Target, phage gp6-like head-tail connector protein: MCSNKLLDKKPLSVPDQEPVDLESVKEFMNVDFDEKNNTISSLIIAARTLLEDKYDIGIVKKRLQVVVDNSCGGIELPGFPVSNISAVDKDGAVVDLNTIGGDVVYVESPCSCYLKISYDSGYEIADVPEVYKTAIKEQVTWMFSNLNDVEVAKTIAPLAEVNLLPYRRNGFGVFL

Starting nanobody, numbered sequentially along the chain: EVQLVESGGGLVQAGGSLRLSCVASGIDVENAYMAWYRQPPGNERDWVATIVGDITKYADSVKGRFTVSRDNAKNTLYLQMNSLEPEDTATYYCWDFVNSIWGQGTLVTVSS

The two are predicted to dock like this:
């Protein structure tokens, strides 16, 4: 009897580039000097990753893998939007999946108690919504202003939260 | 898999020095947003120092005595602790922001 649980979730790749560049973030922050360029570049990565995790969304394209104990239901993959979905069973054999609604996958009968699903999460750089880019810049600004207090820096910037709350996903789900 | 392994703790006299190491795997320390924390016996975990890009920051209680650095070739973060005081006795942890992971910690005991 399968438990219909998410057993594992991990990245298989890192993004090739970030959806905002250093100069656009510096302009947003009103920074006109170069001494903190490496710091701001590192904060862009941290901000994007934090927002993706907090809201269970995909901002920039990367490869993800989930392992599920799925019997006979549809699966809602985390990190919407999703694409290029493939799956194998416990023996490594390819399992054909059908997609419903963009991020829900369906496994034909007979059911499998083990699926390893690999897929792309997020947008191509050119297609990243402007609201996501603005939220990243807001989050970088927040982190940069709070580097003396990591507990504050790792919270969501108020303006980023206002912009992103409508886009929050429910995370992994299985629909019977 | 991302892992952080602290080492270099031990018993040291007040006024002494010790260097802690945090060896990372699965991330590059050069580009990481990382921190050192410490947990004194019976107390909550306290922030000690942060390194992100070209910025280092320190808690007031350690400023001037502790220095964070990294060796990118060894993928290792260091905490150099000088002029140690009994109040510095704690388990020291390194932490990676992006992956939200901790090391197992290394115990530092400073005797008077």
């Amino acid at each position: 009897m399968c438990s219909n649980k998410l057993l594992d979730k991990k990245p298989l790749s890192v993004p090739d580039q970030e959806p905002v560049d250093l100069e656009s973030v510096k302009e947003f922050m009103n920074v006109d000097f170069d001494e903190k360029n490496n710091t701001i570049s590192s904060l862009i990565i941290a901000a994007r990753t934090l927002l993706e995790d907090k809201y269970d969304i995909g901002i920039v394209k990367k490869r993800l893998q989930v392992v599920v104990d799925n019997s006979c239901g549809g699966i809602e993959l985390p990190g919407f939007p999703v694409s290029n979905i493939s799956a194998v069973d416990k023996d490594g054999a390819v399992v054909d999946l059908n997609t419903i609604g963009g991020d829900v996958v369906y496994v034909e009968s007979p059911c499998s108690c083990y699926l390893k699903i690999s897929y792309d999460s997020g947008y191509e750089i050119a297609d990243v919504p402007e609201v996501y880019k603005t939220a990243i810049k807001e989050q970088v600004t927040w982190m940069f202003s709070n580097l003396n207090d990591v507990e504050v820096a790792k919270t969501i910037a108020p303006l980023a939260e206002v912009n992103l709350l409508p886009y929050r996903r429910n995370g992994f789900g299985v629909f019977l | 898999e991302v892992q952080l392994v602290e080492s270099g703790g031990g018993l040291v006299q007040a006024g002494g020095s010790l260097r802690l190491s945090c060896v990372a795997s699965g991330i590059d320390v050069e580009n990481a947003y990382m921190a050192w924390y410490r947990q004194p016996p019976g107390n909550e975990r306290d922030w000690v120092a942060t390194i992100v890009g070209d910025i280092t920051k320190y808690a007031d209680s350690v400023k001037g005595r502790f220095t964070v650095s990294r060796d990118n070739a060894k993928n290792t973060l260091y905490l150099q602790m000088n002029s140690l005081e009994p109040e510095d006795t704690a388990t020291y942890y390194c932490w990676d922001f992006v992956n939200s992971i901790w090391g197992q910690g290394t115990l530092v005991t400073v005797s008077s």

All structures and binding outcomes below are computed predictions, with no laboratory measurement behind them.

## Candidate 1

The binder replacements Asn31→Thr and Tyr33→Phe in CDR1, with Phe97→Val in CDR3, improved predicted binding over the starting design. Thr31 kept the backbone hydrogen bond to target Ser42 and added contact with Ile45. Phe33 retained target Leu43 and Leu147 and also reached Ala46, Met143 and Ala153. The smaller Val97 gave up target Ala46, Leu50 and Met143, kept Lys154 and gained Val150, while binder Val98 picked up Leu50.

Removing the tyrosine hydroxyl and shrinking residue 97 may have let the ring settle into this nonpolar patch, although no replacement was tested alone. This candidate became the reference.

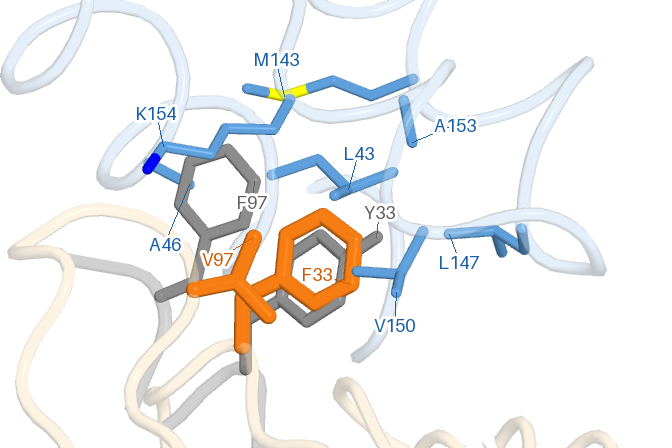
Tyr33→Phe and Phe97→Val near target Leu43, Ala46, Met143, Leu147, Val150, Ala153 and Lys154, with old side chains in gray, new ones in orange and target residues in blue. Here and below, any dashes link polar atoms that lie close in one sampled model; a bond that most other predictions lack is treated as absent in the text.

## Candidate 2

Gly53→Val in CDR2 was predicted to be very harmful. The glycine had lightly brushed target Asn38, Thr39 and Ser42, whereas the valine variant could not be placed reliably on the target. A branched side chain probably had no room against this helix, or the loop needed a backbone shape that glycine adopts more easily. Gly53 stayed.

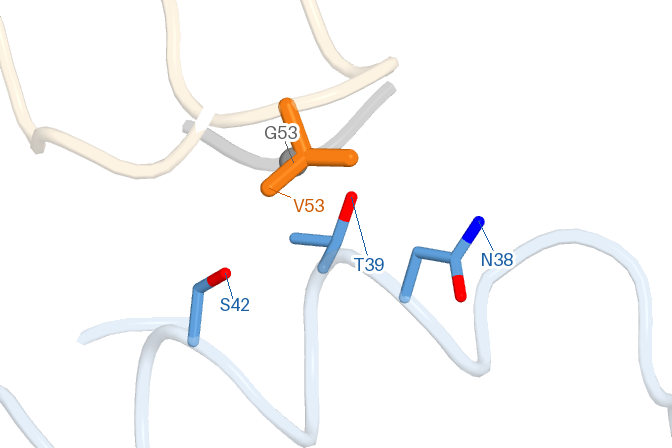
Gly53→Val beside target Asn38, Thr39 and Ser42.

## Candidate 3

With Asn99→Arg in CDR3, the candidate came out far ahead in the prediction. Asparagine had only grazed target Thr49 and Asp53, while the longer arginine rested against Thr49. Its positive charge may have suited the nearby acidic Asp53, but no salt bridge was seen. Binder Trp47, Val52 and Trp95 lost contact with target Asn148, Thr39 and Val150, respectively, so the contacts alone did not explain so large a gain. Arg99 was carried into the new reference.

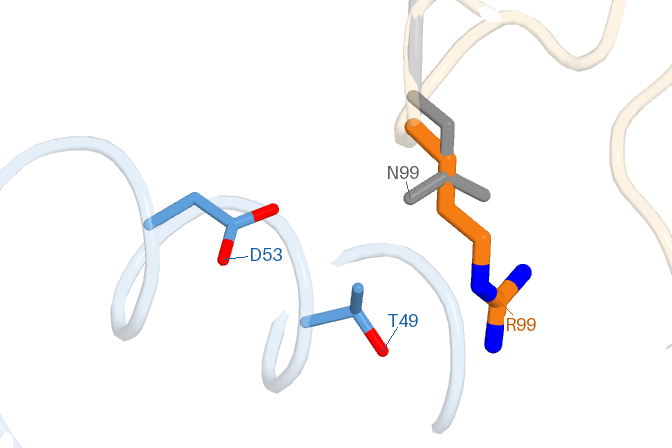
Asn99→Arg with target Thr49 and Asp53.

## Candidate 4

Glu30→Asp in CDR1 and Val52→Ala in CDR2 sharply reduced predicted binding. Residue 30 remained at the fringe of target Ser42. Ala52 preserved the backbone hydrogen bond to target Thr39 but no longer reached Leu43 or Leu147. Elsewhere, binder Thr31 lost its bond to Ser42, and contact with target Val150 shifted from Phe33 and Tyr37 to Thr50 and Trp95. Uncovering the two leucines was a plausible cause, though Asp30 may have contributed. Neither replacement was kept.

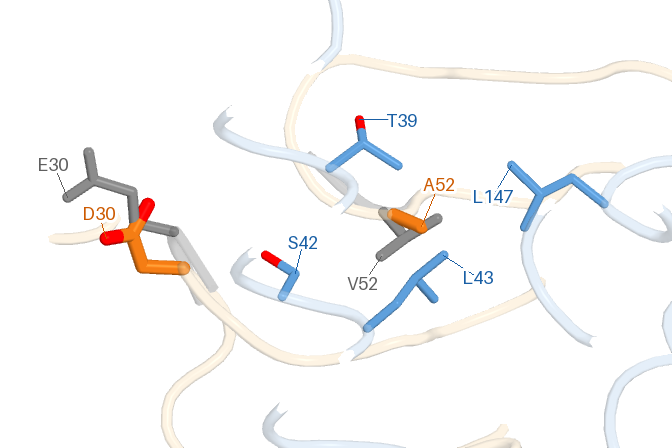
Val52→Ala and Glu30→Asp near target Thr39, Ser42, Leu43 and Leu147.

## Candidate 5

The combination of Phe33→Asp, Gly53→Asp and Arg99→Gln fell far behind the reference in the prediction. No dependable binding arrangement emerged, so the new contacts were unknown. Asp33 would put a charge where phenylalanine had covered nonpolar target residues such as Leu43 and Leu147, and Asp53 would add both bulk and charge at the binder's glycine site. Gln99 removed the arginine that had lain against target Thr49. Any of these could have mattered, and all were discarded.

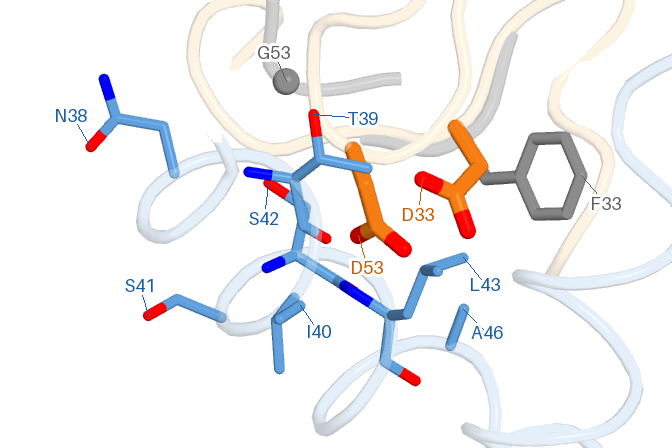
Phe33→Asp and Gly53→Asp, laid onto the reference pose, with target Asn38, Thr39, Ile40, Ser41, Ser42, Leu43 and Ala46.

## Candidate 6

Phe33→Met left predicted binding essentially unchanged. Phenylalanine had contacted target Leu43, Ala46, Met143, Leu147, Val150 and Ala153, whereas methionine made only glancing contact with Leu43, Leu147 and Val150. The contacts did not account for this tolerance, but it suggested that a sizeable nonpolar side chain could serve without being aromatic. The reference retained Phe33.

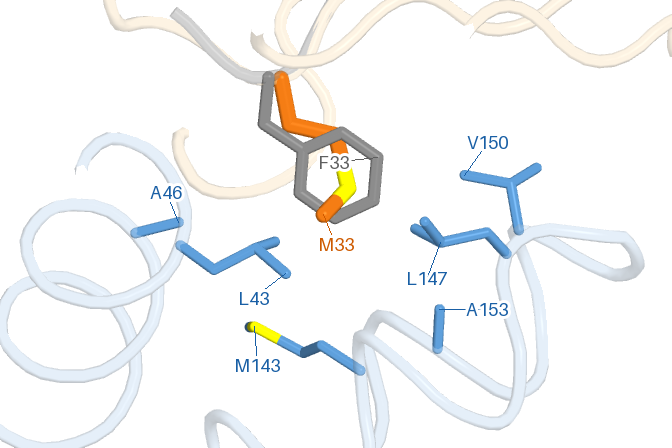
Phe33→Met among target Leu43, Ala46, Met143, Leu147, Val150 and Ala153.

## Candidate 7

Predicted binding dropped steeply with Phe33→His and Gly53→Ala. The variant's position on the target was left uncertain. Histidine offered a more polar ring to the patch around target Leu43 and Leu147, and even alanine's methyl group may have crowded the helix at Thr39 and Ser42. The two effects could not be separated, and the pair was dropped.

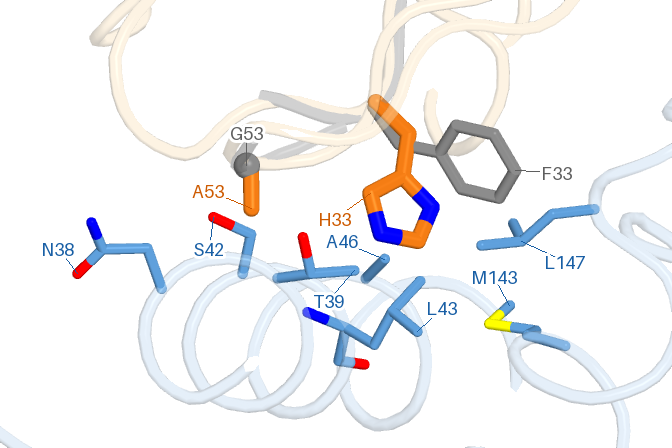
Phe33→His and Gly53→Ala, laid onto the reference pose, with target Asn38, Thr39, Ser42, Leu43, Ala46, Met143 and Leu147.

## Candidate 8

The adjacent CDR2 replacements Asp54→Glu and Ile55→Phe were predicted to be helpful. Aspartate had hydrogen-bonded to target Asn38 and, through its own backbone, to Thr39. Glutamate kept these bonds, added others to the Thr39 side chain and the backbone of both residues, and lay against Lys36 and Asn38. Phe55 retained its backbone bond to Thr39 and contact with Leu147, but lacked isoleucine's side-chain contacts with Lys36 and Thr39. Binder Phe33, Tyr37 and Lys57 lost contact with target Met143, Val150 and Leu147, respectively.

The longer acid probably reached the start of the target helix more easily, where exposed backbone amides suit a negative charge. The credit could not be divided, and both replacements entered the reference.

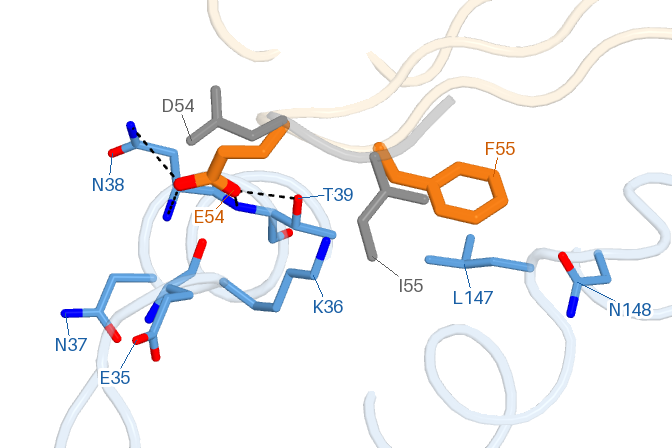
Asp54→Glu and Ile55→Phe with target Glu35, Lys36, Asn37, Asn38, Thr39, Leu147 and Asn148.

## Candidate 9

On its own, Phe33→Ala greatly reduced predicted binding. The ring had bridged target Leu43, Ala46, Leu147, Val150 and Ala153, and without it no trustworthy complex was obtained. Since methionine had been tolerated, the likely problem was lost nonpolar bulk, with a methyl group too small to fill the space. Phe33 remained.

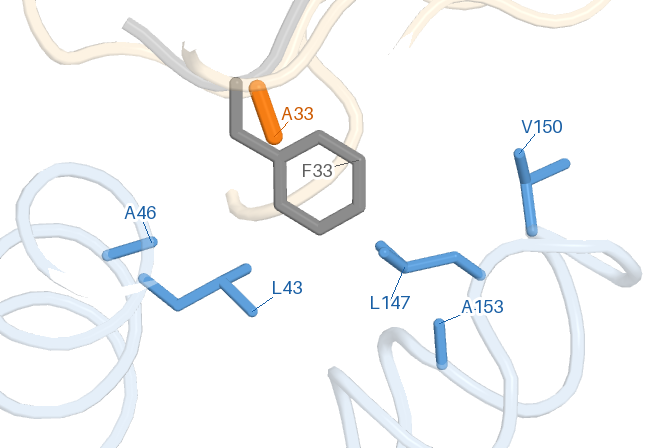
Phe33→Ala facing target Leu43, Ala46, Leu147, Val150 and Ala153.

## Candidate 10

Phe55→Leu in CDR2 together with Val98→Ile in CDR3 came out behind in the prediction. Leu55 kept the backbone bond to target Thr39 and the contact with Leu147, and its side chain now also met Thr39. Ile98 touched the same target residues as valine: Ala46, Thr49 and Leu50. Binder Lys57 regained Leu147, so lost contacts could not explain the decline. The reference was not changed.

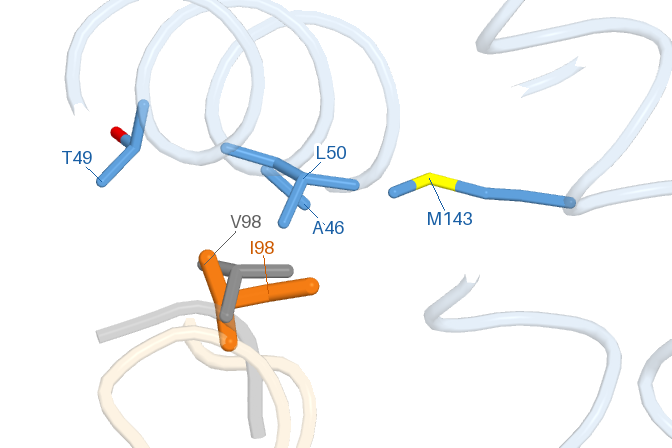
Val98→Ile with target Ala46, Thr49, Leu50 and Met143.

## Candidate 11

Gly26→Thr and Glu30→Leu in CDR1, combined with Glu54→Tyr, reduced predicted binding. Residue 26 lost its faint contact with target Val14, and residue 30 stayed marginal to Ser42. Tyr54 lay against target Asn38 and bonded to Asn38 and Thr39 through its backbone, but glutamate's side-chain hydrogen bonds and Lys36 contact disappeared. Binder Thr31 also lost its bond to Ser42, and Val52 its contact with Leu147. A neutral ring seemed a poor substitute for the acid, although the CDR1 changes may have shared the cost. None was retained.

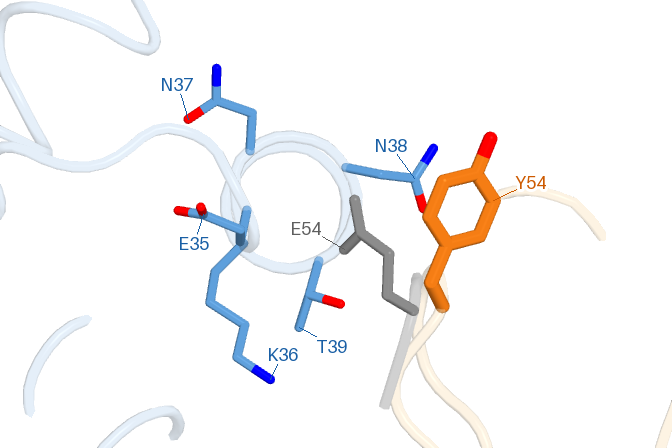
Glu54→Tyr with target Glu35, Lys36, Asn37, Asn38 and Thr39.

## Candidate 12

Together, Glu30→Asn, Thr50→Ile and Glu54→Leu were predicted to be strongly harmful. Asn30 still only skimmed target Ser42, while Ile50 in CDR2 turned a marginal contact with Val150 into a closer one. Leu54 kept contact with target Asn38 and the backbone bond to Thr39, but its side chain could form no hydrogen bonds. Binder Phe33 lost Leu43, and Thr31 lost its bond to Ser42, as in the earlier candidates that altered Glu30. These losses apparently outweighed any benefit at Val150, and the set was rejected.

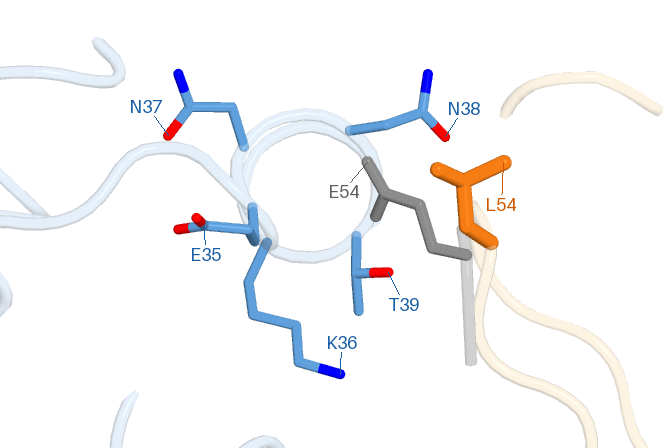
Glu54→Leu with target Glu35, Lys36, Asn37, Asn38 and Thr39.

## Candidate 13

A candidate carrying Val52→Pro and Glu54→Tyr finished far behind in the prediction. Its docking was too uncertain to assign contacts. Valine had bonded to target Thr39 through its backbone and covered Leu43 and Leu147, and proline, which restricts the backbone and lacks an amide hydrogen, may have distorted this loop. Tyr54 had still allowed a defined complex in candidate 11, which cast suspicion on the proline without isolating it. Both original residues stayed.

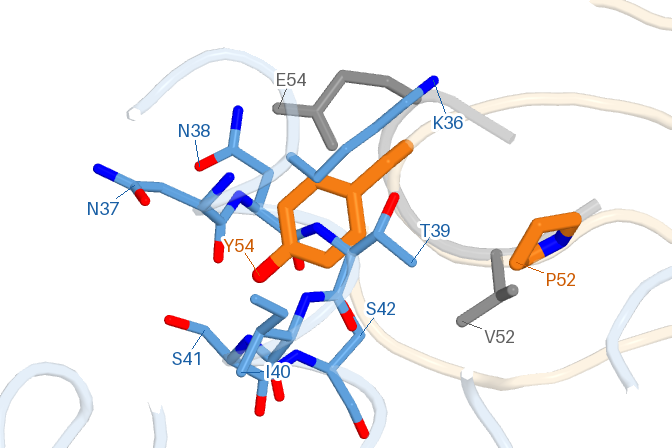
Glu54→Tyr and Val52→Pro, laid onto the reference pose, with target Lys36, Asn37, Asn38, Thr39, Ile40, Ser41 and Ser42.

## Candidate 14

Val98→Ile alone was predicted to be harmless. Both side chains met target Ala46, Thr49 and Leu50, so the extra carbon appeared to fit without adding anything useful. This pointed to Phe55→Leu as the likelier cause of the decline in candidate 10. Val98 was kept.

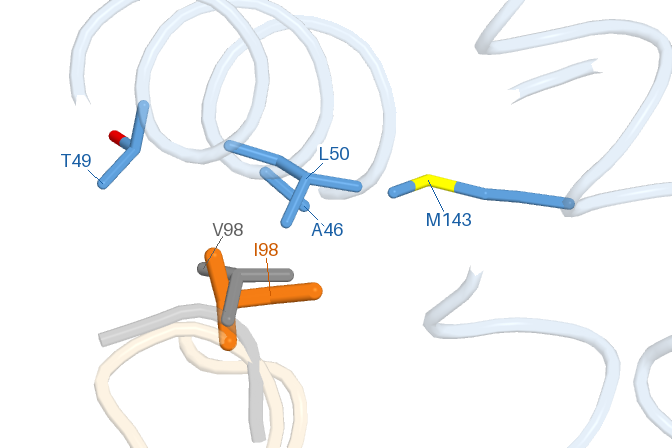
Val98→Ile against target Ala46, Thr49, Leu50 and Met143.

## Candidate 15

Predicted binding was much reduced by Thr50→Trp and Phe55→His. Where threonine had scarcely reached target Val150, tryptophan contacted both Val150 and Leu147. His55 still touched Leu147 but lost the backbone bond to Thr39. Meanwhile, binder Phe33 lost Leu147 and Ala153, and Val52 lost Leu147. The bulky indole may have displaced better-fitting neighbours, and the more polar ring at 55 may have added to the cost. Neither was carried forward.

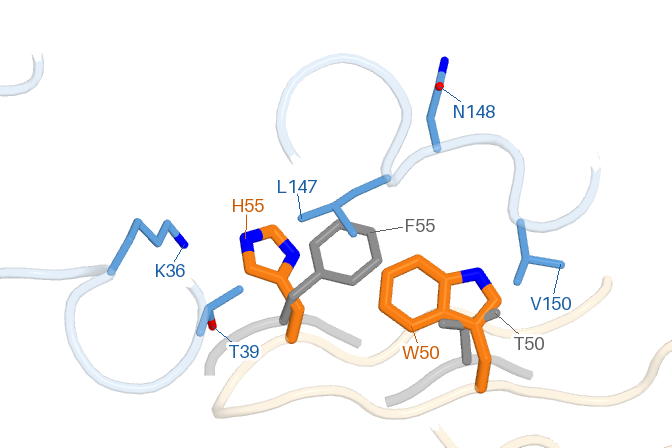
Phe55→His and Thr50→Trp near target Lys36, Thr39, Leu147, Asn148 and Val150.

## Candidate 16

Val52→Asp with Phe55→Lys proved highly harmful in the prediction. No credible bound structure was found. Both original side chains had rested against target Leu147, and valine against Leu43 as well. Burying charged groups on these leucines would mean shedding water with little compensation, a likely reason for the result. The reference stood.

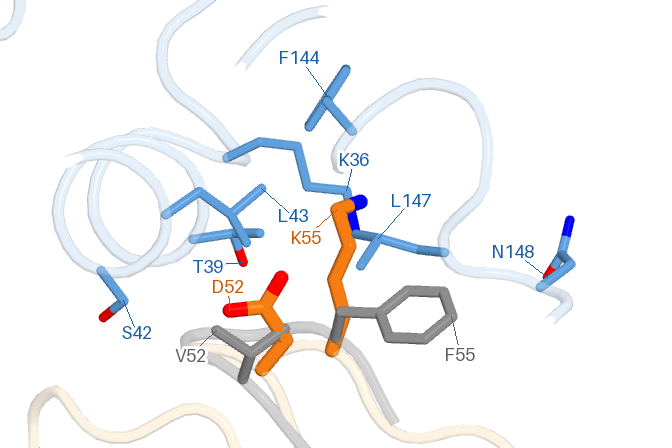
Val52→Asp and Phe55→Lys, laid onto the reference pose, with target Lys36, Thr39, Ser42, Leu43, Phe144, Leu147 and Asn148.

## Candidate 17

Met34→Leu in CDR1, with Glu54→Asp and Phe55→Leu, came out behind in the prediction. Residue 34 had no consistent target contact in either form. Asp54 kept a hydrogen bond to target Asn38 and its backbone bond to Thr39, but lost glutamate's wider network. Leu55 kept its own backbone bond and met target Lys36, Thr39 and Leu147, while binder Tyr37 regained Val150. The result was consistent with a preference for glutamate at 54 and phenylalanine at 55, without separating them or excluding an effect of Leu34. The replacements were not adopted.

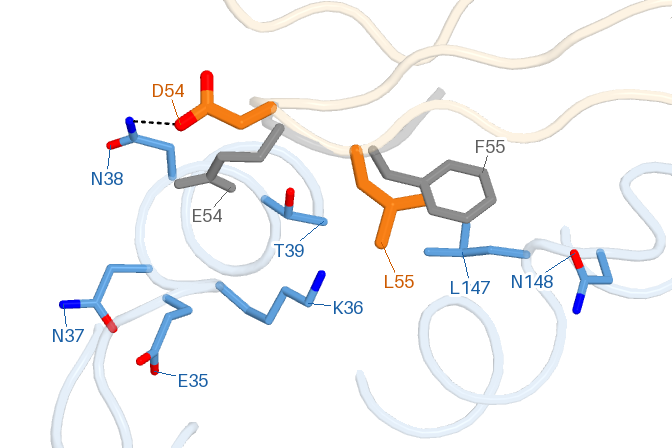
Glu54→Asp and Phe55→Leu with target Glu35, Lys36, Asn37, Asn38, Thr39, Leu147 and Asn148.

## Final design and target preferences

Candidate 8 was the best overall, with a confidently modelled interface and predicted binding greatly improved over the start. It carried Asn31→Thr, Tyr33→Phe, Asp54→Glu, Ile55→Phe, Phe97→Val and Asn99→Arg.

Final sequence: EVQLVESGGGLVQAGGSLRLSCVASGIDVETAFMAWYRQPPGNERDWVATIVGEFTKYADSVKGRFTVSRDNAKNTLYLQMNSLEPEDTATYYCWDVVRSIWGQGTLVTVSS

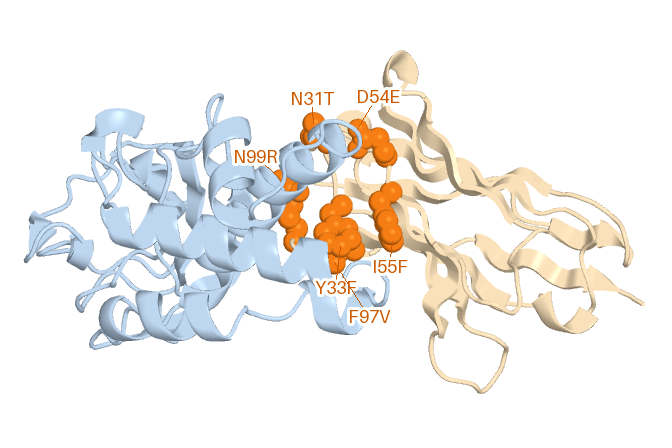
The whole final complex, with the target in pale blue, the binder in pale orange and side chains that differ from the start as orange spheres.

The predictions favored nonpolar coverage of target Leu43, Ala46, Leu147, Val150 and Ala153. This called for a large hydrophobic residue at binder position 33, phenylalanine or methionine, supported by Val52 and Phe55. At target Asn38 and Thr39, they favored glutamate at 54, glycine at 53 and intact backbone hydrogen bonds from CDR2.

In CDR3, valine or isoleucine at 98 suited target Ala46, Thr49 and Leu50, and arginine at 99, beside Thr49, gave the clearest predicted gain from a single replacement. Thr31 and Val97 were favored as part of a group. Framework Tyr37 and Trp95 in CDR3 held target Glu151 and Lys154, respectively, but were never varied.

The clearest changes to avoid were alanine at 33 and valine at 53. Evidence from combined replacements also argued against other side chains at 53, polar or charged groups at 33, 52 and 55, alanine or proline at 52, added bulk at 50, and replacing Glu30 or Glu54.